The target is the IrrE N-terminal-like domain-containing protein.

Target sequence: MNHITKPKIRIDCMTAVVYVDGRDTGIKGIYNKPANVVFVDAYLNDIDKKKVTYHEMGHINHTETDYKYHRERCELQADRNMIHHLLKEELSHWDNIEDFNYVHFMEKYELTSLADESMVIEEFYNLAKII

Starting binder: NEEEEKEKIYEKFLQFQFKLVVAYRETGDKSFVQKEGDEFLEELKKEYNTEEAKKQIEEMKEAFKKLFQ

Backbone model:
């Protein structure tokens, strides 16, 4: 069992990722804009750590005003950021994009809503056009 | 040793800061978050009471204060 007692810092565009014990909070992760830090629960499994990290990083450009008045939109944008980066990483493993199966992708990352599916399909199409 | 002590102080505050950020999102109360952080760091001086630990904690208090201005 990997117990992380020391914060692990990852710098992505100057944003730090810090692992903490979040089990008692009911919160898997949270972006702290003043410090430009993403906190992630160290006790999540590896898939959930990745999902939460990319989701919370999707809040980097959200202001307190955006979140106060447009919370649902901000959350959808954060989910799209998560899906974008997970897809980009998964697609890098395929020499032939035709072998990629987005339904299996959604199962692997436990993406179950119609909104998730819509975003996955859109992001896959966008990434496939660039590749 | 001194480096291990510095890391432990930092880790304990980062863990507590996570809880403060969650509380801030729930309440919107900057003065509460600032007060709780300052109090936590003052209590930490009781556990880590060398002159170097106290100096580190004061520097952390000043940095934390600037984050929530």
């Amino acid at each position: 069992m990997n117990h992380i007692t020391k914060p692990k810092i990852r710098i992505d565009c100057m944003t730090a990722v810090v692992y903490v014990d979040g089990r008692d909070t009911g919160i898997k992760g949270i972006y702290n804009k003043p410090a430009n830090v993403v906190f992630v629960d160290a006790y999540l499994n590896d898939i959930d750590k990745k999902k939460v990290t990319y989701h919370e990083m999707g809040h980097i450009n959200h202001t307190e005003t955006d979140y106060k008045y447009h919370r649902e939109r901000c959350e959808l944008q954060a989910d799209r950021n998560m899906i974008h980066h997970l897809l980009k990483e998964e697609l890098s493993h395929w020499d032939n994009i035709e072998d990629f199966n987005y339904v299996h992708f959604m199962e692997k990352y436990e993406l179950t809503s119609l909104a998730d599916e819509s975003m996955v399909i859109e992001e896959f199409y966008n990434l496939a056009k660039i590749i | 040793n001194e480096e291990e002590e510095k890391e432990k102080i930092y880790e304990k505050f980062l863990q507590f800061q996570f809880k403060l950020v969650v509380a801030y999102r729930e309440t919107g109360d900057k003065s509460f978050v600032q007060k709780e952080g300052d109090e936590f760091l003052e209590e930490l001086k009781k556990e880590y009471n060398t002159e170097e630990a106290k100096k580190q904690i004061e520097e952390m208090k000043e940095a934390f204060k600037k984050l929530f201005q």

Every structure and outcome here reflects how a computer model sees the interface, and none was measured at the bench.

## Round 1: V21I

We begin with V21I, in the binder's first helix, where valine rests against the target's I30 and N32. Predicted affinity decreases. Isoleucine reaches the target's F39 but leaves I30, and the binder's Y24 loses its hydrogen bond to target E64. Even one extra carbon may crowd this spot.

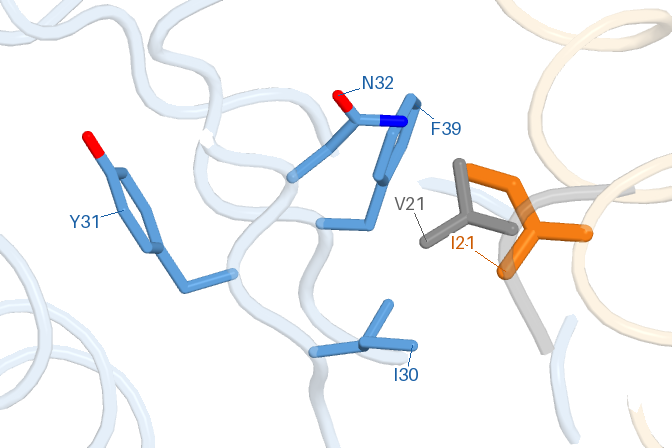
V21I beside target I30, Y31, N32 and F39, with the old side chain gray, the new one orange and the target's residues blue. Only one of the repeated predictions is pictured each time, with dashes for its possible hydrogen bonds; only those that persist from model to model count as bonds in the text.

## Round 2: R25M

Still on the starting design, R25M replaces an arginine lying against the target's I30. This variant ranks lower. Methionine keeps I30 and adds I27, but the binder's F18 loses I27, and its Q15 stops packing against target D21. The new contact may come at the neighbors' expense.

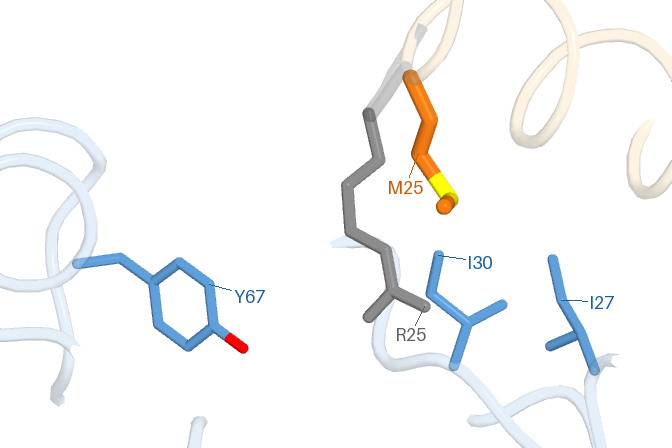
R25M with target I27, I30 and Y67.

## Round 3: E7H and V22K

Two edits arrive together in helix 1. E7 has no lasting contact with the target, while V22 touches its I27 and I30. Predicted affinity decreases sharply, and no reliable binding pose emerges. A charged lysine against two isoleucines is the natural suspect, though we cannot separate it from E7H.

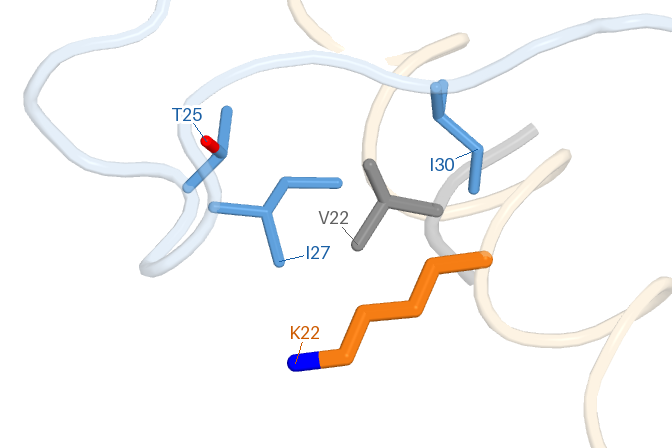
V22K with target T25, I27 and I30.

## Round 4: V22I

Now V22I changes that same valine, the one against target I27 and I30. Predicted affinity increases, and this becomes the current lead. Isoleucine packs against the target's T25 and I27, and the binder's Y24 gains packing against target E64. A slightly longer hydrophobic side chain probably fits this loop better.

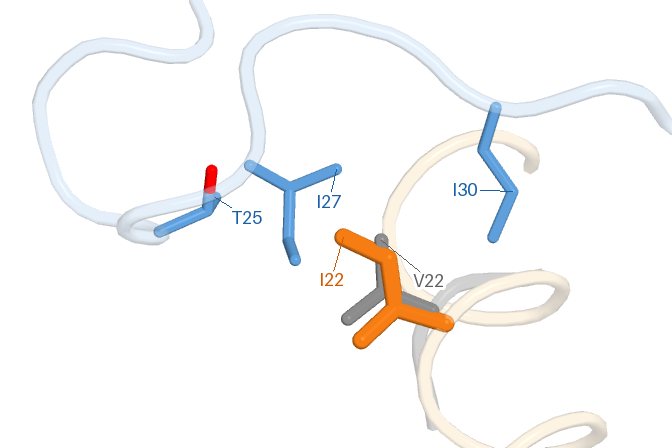
V22I with target T25, I27 and I30.

## Round 5: K8E, V21A and R25E

Of these binder positions, K8 makes no steady contact, V21 touches target I30 and N32, and R25 now lies against target I30 and Y67. The combination ranks higher, so all three edits carry forward.

E8 stays out of contact. Alanine keeps valine's partners and adds target F39, perhaps by letting the helix settle closer. E25 gains a hydrogen bond to target Y67 and a salt bridge with R71, while the binder's Y24 and F68 pick up target P34. Either closer packing or the charge pair could help; this round cannot assign the credit.

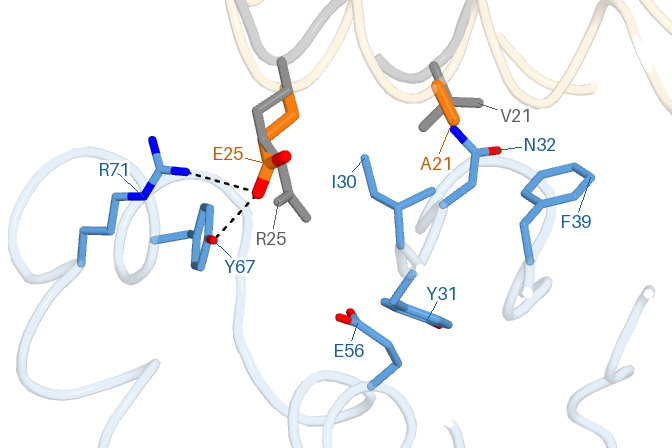
R25E and V21A with target I30, Y31, N32, F39, E56, Y67 and R71.

## Round 6: Q15N

The binder's Q15 packs against target D21 and hydrogen-bonds to its backbone. Q15N keeps the amide but shortens the side chain by one carbon. Down goes the predicted affinity. Asparagine only grazes the target's V20 and D21, and the hydrogen bond disappears, so reach seems to matter.

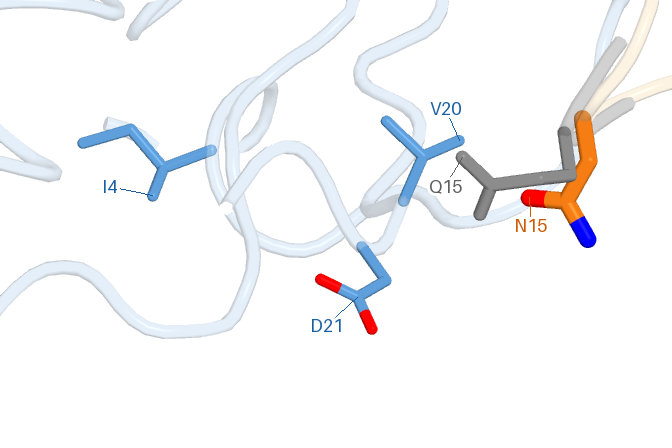
Q15N with target I4, V20 and D21.

## Round 7: Q15R, A21V and L67K

These edits replace the glutamine bonded to target D21, the alanine against target I30, N32 and F39, and a helix 3 leucine touching target A35. The variant ranks far below the current lead, with no trustworthy pose. A lost hydrogen bond, added bulk at 21 and a new charge at 67 could each contribute.

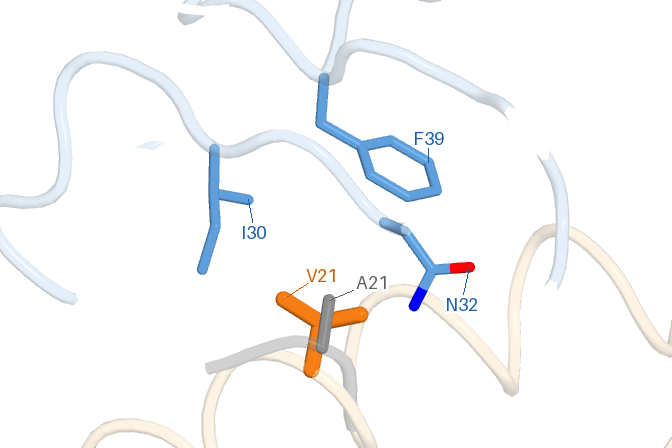
A21V with target I30, N32 and F39.

## Round 8: F18L and A21T

The binder's F18 spreads across target V20, G22, T25, I27, I30 and F39, and A21 shares I30 and F39 while also touching N32. With leucine and threonine in their places, predicted affinity decreases.

Leucine retains only V20 and F39. Threonine hydrogen-bonds to N32 but gives up F39, and the binder's E25 loses its bond to target Y67. One new hydrogen bond probably cannot repay so much lost packing, though neither edit is tested alone.

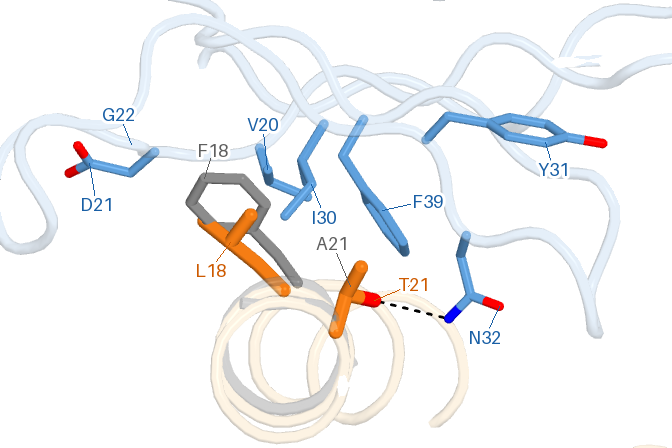
F18L and A21T with target V20, D21, G22, I30, Y31, N32 and F39.

## Round 9: L14W

Next, L14W enlarges a helix 1 residue touching the target's P7 and V18. The design ranks lower. Tryptophan keeps both partners and adds V37 and F39, so the contacts alone don't explain the result. Its bulk may be awkward to accommodate.

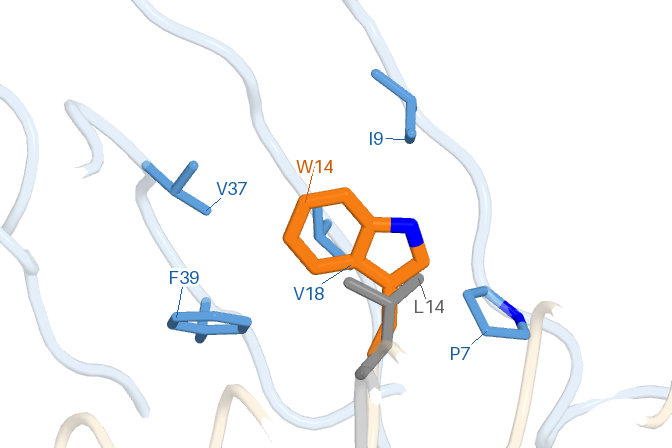
L14W with target P7, I9, V18, V37 and F39.

## Round 10: E7D, E25Q and L67M

In the current lead, E7 just brushes target K6, E25 bonds with target Y67 and R71, and L67 touches target A35. After all three edits, predicted affinity is essentially unchanged, and we keep the lead.

D7 has no steady partner, and methionine keeps A35. Glutamine still packs against target I30 and Y67, but without the hydrogen bond or salt bridge. Unless the other edits compensate, those polar links are worth less than they look.

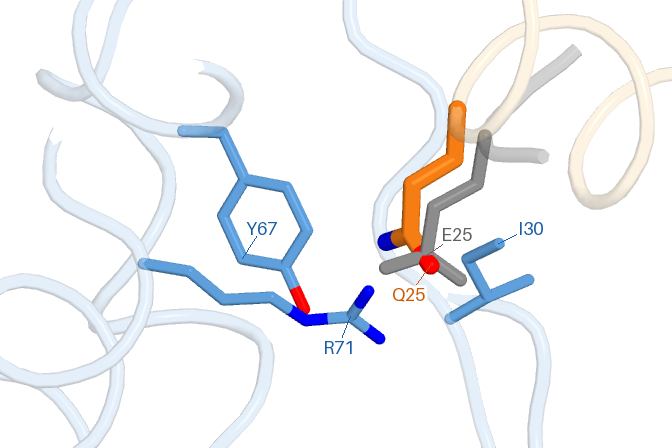
E25Q with target I30, Y67 and R71.

## Round 11: L67H

On its own, L67H replaces the helix 3 leucine beside target A35. The variant ranks about level with the current lead, which stays. Histidine touches both P34 and A35, suggesting that this position tolerates a more polar side chain.

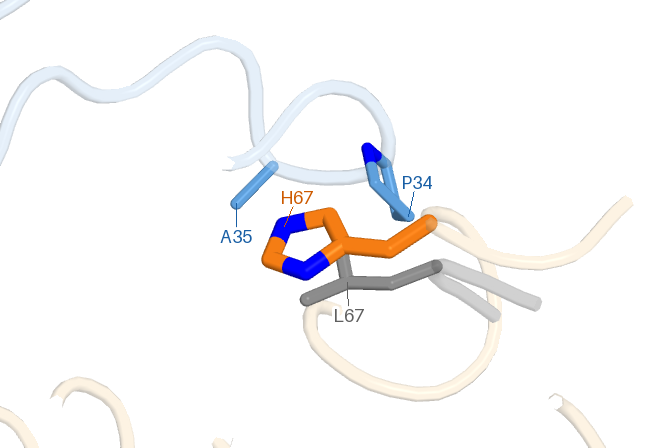
L67H with target P34 and A35.

## Round 12: E25Y

With E25Y, a ring replaces the glutamate that packs against target I30 and Y67, hydrogen-bonds to Y67 and pairs with R71. We see a decrease in predicted affinity. Tyrosine touches all of these and hydrogen-bonds to both Y67 and R71. The salt bridge is gone, but round 10 tolerated that, so the stiff, bulky ring may be the problem.

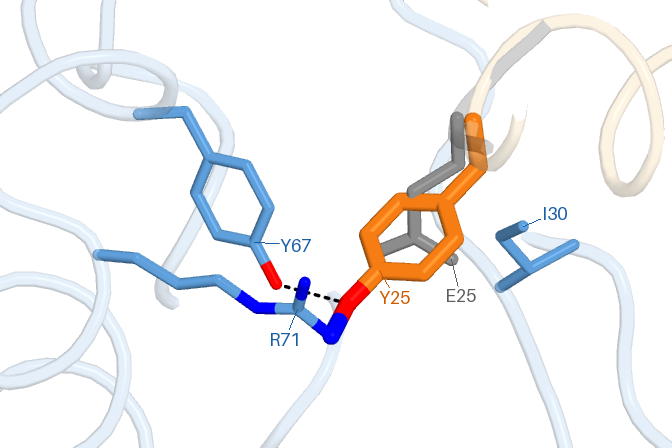
E25Y with target I30, Y67 and R71.

## Round 13: Q15T, A21F and L67S

Here we change the binder's link to the backbone of target D21, its alanine against I30, N32 and F39, and its contact with A35. This combination ranks much lower, and the model cannot place it with confidence. Phenylalanine may overfill position 21 and threonine may fall short of D21, but the effects cannot be untangled.

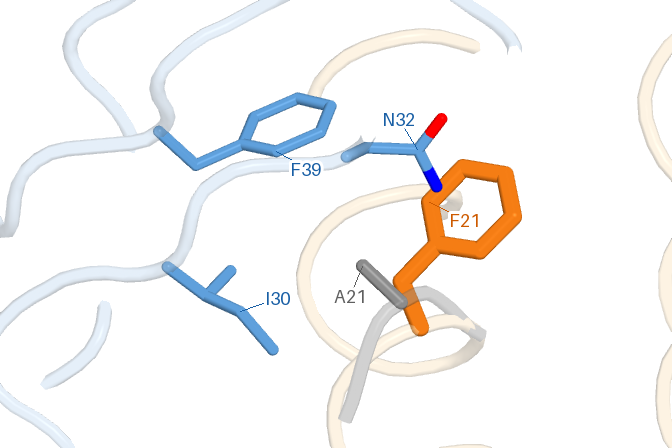
A21F with target I30, N32 and F39.

## Round 14: Q15R, I22D and E25T

Along helix 1, Q15 holds target D21, I22 lies against target T25 and I27, and E25 engages target I30, Y67 and R71. Replacing them together brings a large decrease in predicted affinity and leaves no dependable pose. Aspartate would put a charge against a largely nonpolar patch, one plausible cause among several.

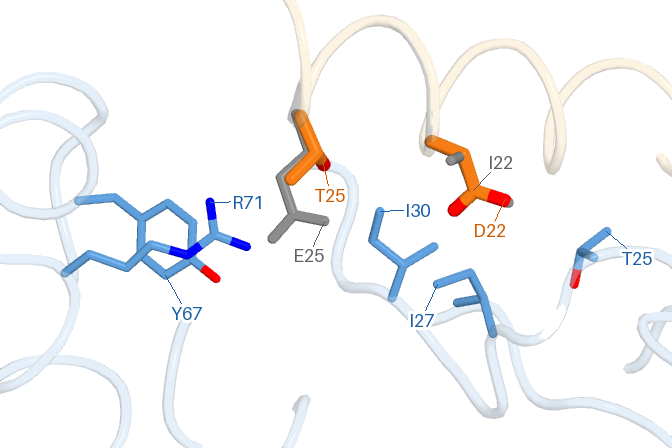
E25T and I22D, with the variant laid onto the earlier design's pose, beside target T25, I27, I30, Y67 and R71.

## Round 15: E11W, Q15A and I22W

The binder's E11 touches target K6, Q15 bonds to target D21, and I22 meets target T25 and I27. With these edits the design ranks far lower, and its placement is uncertain. Alanine cannot make glutamine's side-chain hydrogen bond, and either tryptophan might crowd the interface.

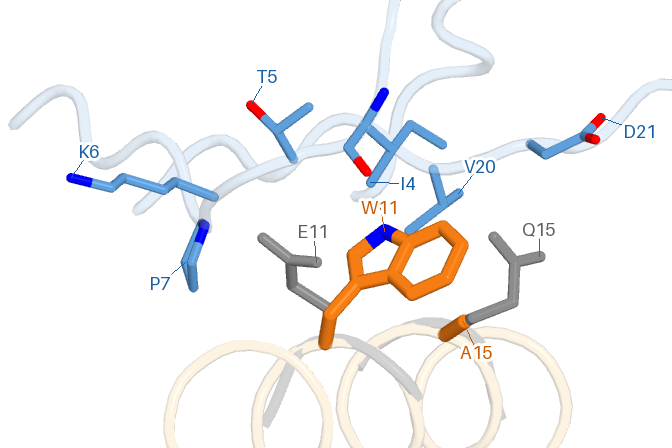
E11W and Q15A, with the variant laid onto the earlier design's pose, beside target I4, T5, K6, P7, V20 and D21.

## Round 16: L14N and E25R

L14N replaces the leucine against target P7 and V18, while E25R restores arginine where glutamate bonds with target Y67 and R71. Predicted affinity increases, and both edits enter the current lead.

Asparagine keeps only V18. Arginine packs against target I30 and Y67, despite sitting near the like charge of R71. The binder also shifts: its I22 gains target I30, and its E26 takes over the salt bridge with R71. That rearrangement may explain the gain, though we cannot say which edit drives it.

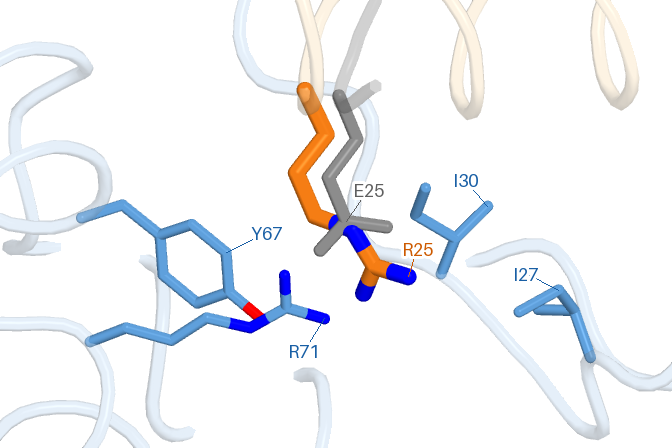
E25R with target I27, I30, Y67 and R71.

## Round 17: I22V, E26K and L67V

The binder's I22 now covers target T25, I27 and I30, E26 pairs with target R71, and L67 touches target I4, P34 and A35. The edited design ranks far lower.

The pose moves, V22 loses T25, V67 loses I4, and K26 finds no steady partner. The binder's R25 leaves R71 and pairs with target E56, but that apparently cannot offset the thinner packing and the broken salt bridge at 26.

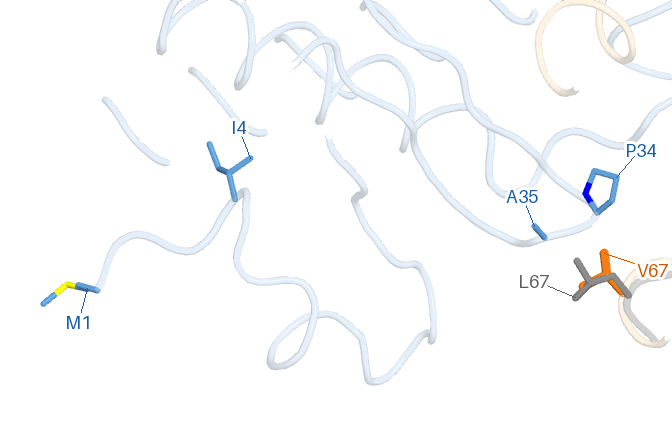
L67V with target M1, I4, P34 and A35.

## Round 18: A21Y

A21Y puts a large aromatic residue where alanine meets target I30, N32 and F39. Predicted affinity decreases steeply. Tyrosine keeps only N32, and the binder's F18 picks up target G29. As with the other enlargements at 21, there seems to be too little room.

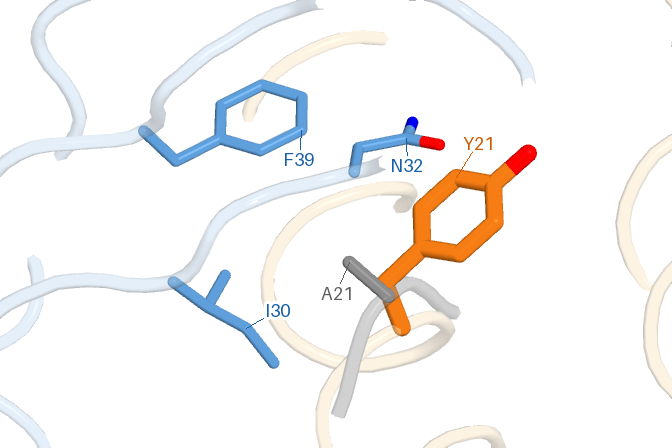
A21Y with target I30, N32 and F39.

## What this target wants

The best design comes from round 16. It ranks far above the start and has a confidently predicted interface. It carries K8E, L14N, V21A and V22I, with position 25 back at arginine.

Final binder: NEEEEKEEIYEKFNQFQFKLAIAYRETGDKSFVQKEGDEFLEELKKEYNTEEAKKQIEEMKEAFKKLFQ

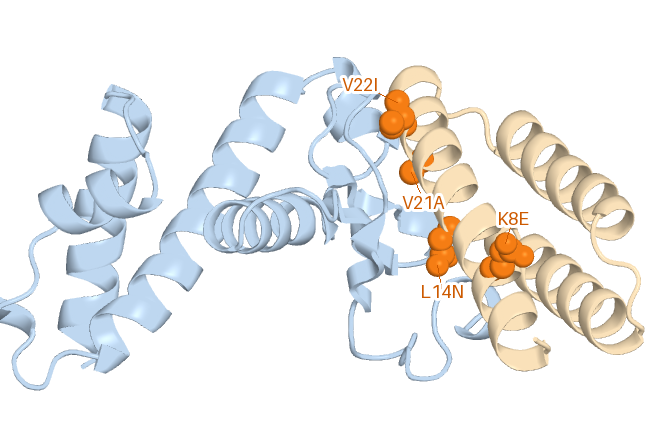
The whole final complex, with the target pale blue, the binder pale orange and the side chains that differ from the start as orange spheres.

The predictions favor close, mostly nonpolar packing from helix 1. Keep the broad ring of F18 over the target's V20, I27, I30 and F39. Keep position 21 small, preferably alanine, and use isoleucine at 22 against target T25, I27 and I30. At 15, glutamine has the reach to bond with the backbone of target D21.

Around that center, the binder's Y24 hydrogen-bonds to target E64, and an acidic residue at 25 or 26 pairs with target R71 in the highest-ranking designs. Position 25 seems to suit flexible polar side chains of either charge. In helix 3, L67 and its neighbors cover target I4, P34 and A35, and histidine at 67 was tolerated in an earlier lead.

The predictions argue against bulk at 14 and 21, a shorter side chain at 15, and methionine or tyrosine at 25. Shrinking F18 or charging position 22 also looks unfavorable, though those edits only came alongside others. Here, added contacts alone do not promise higher predicted affinity.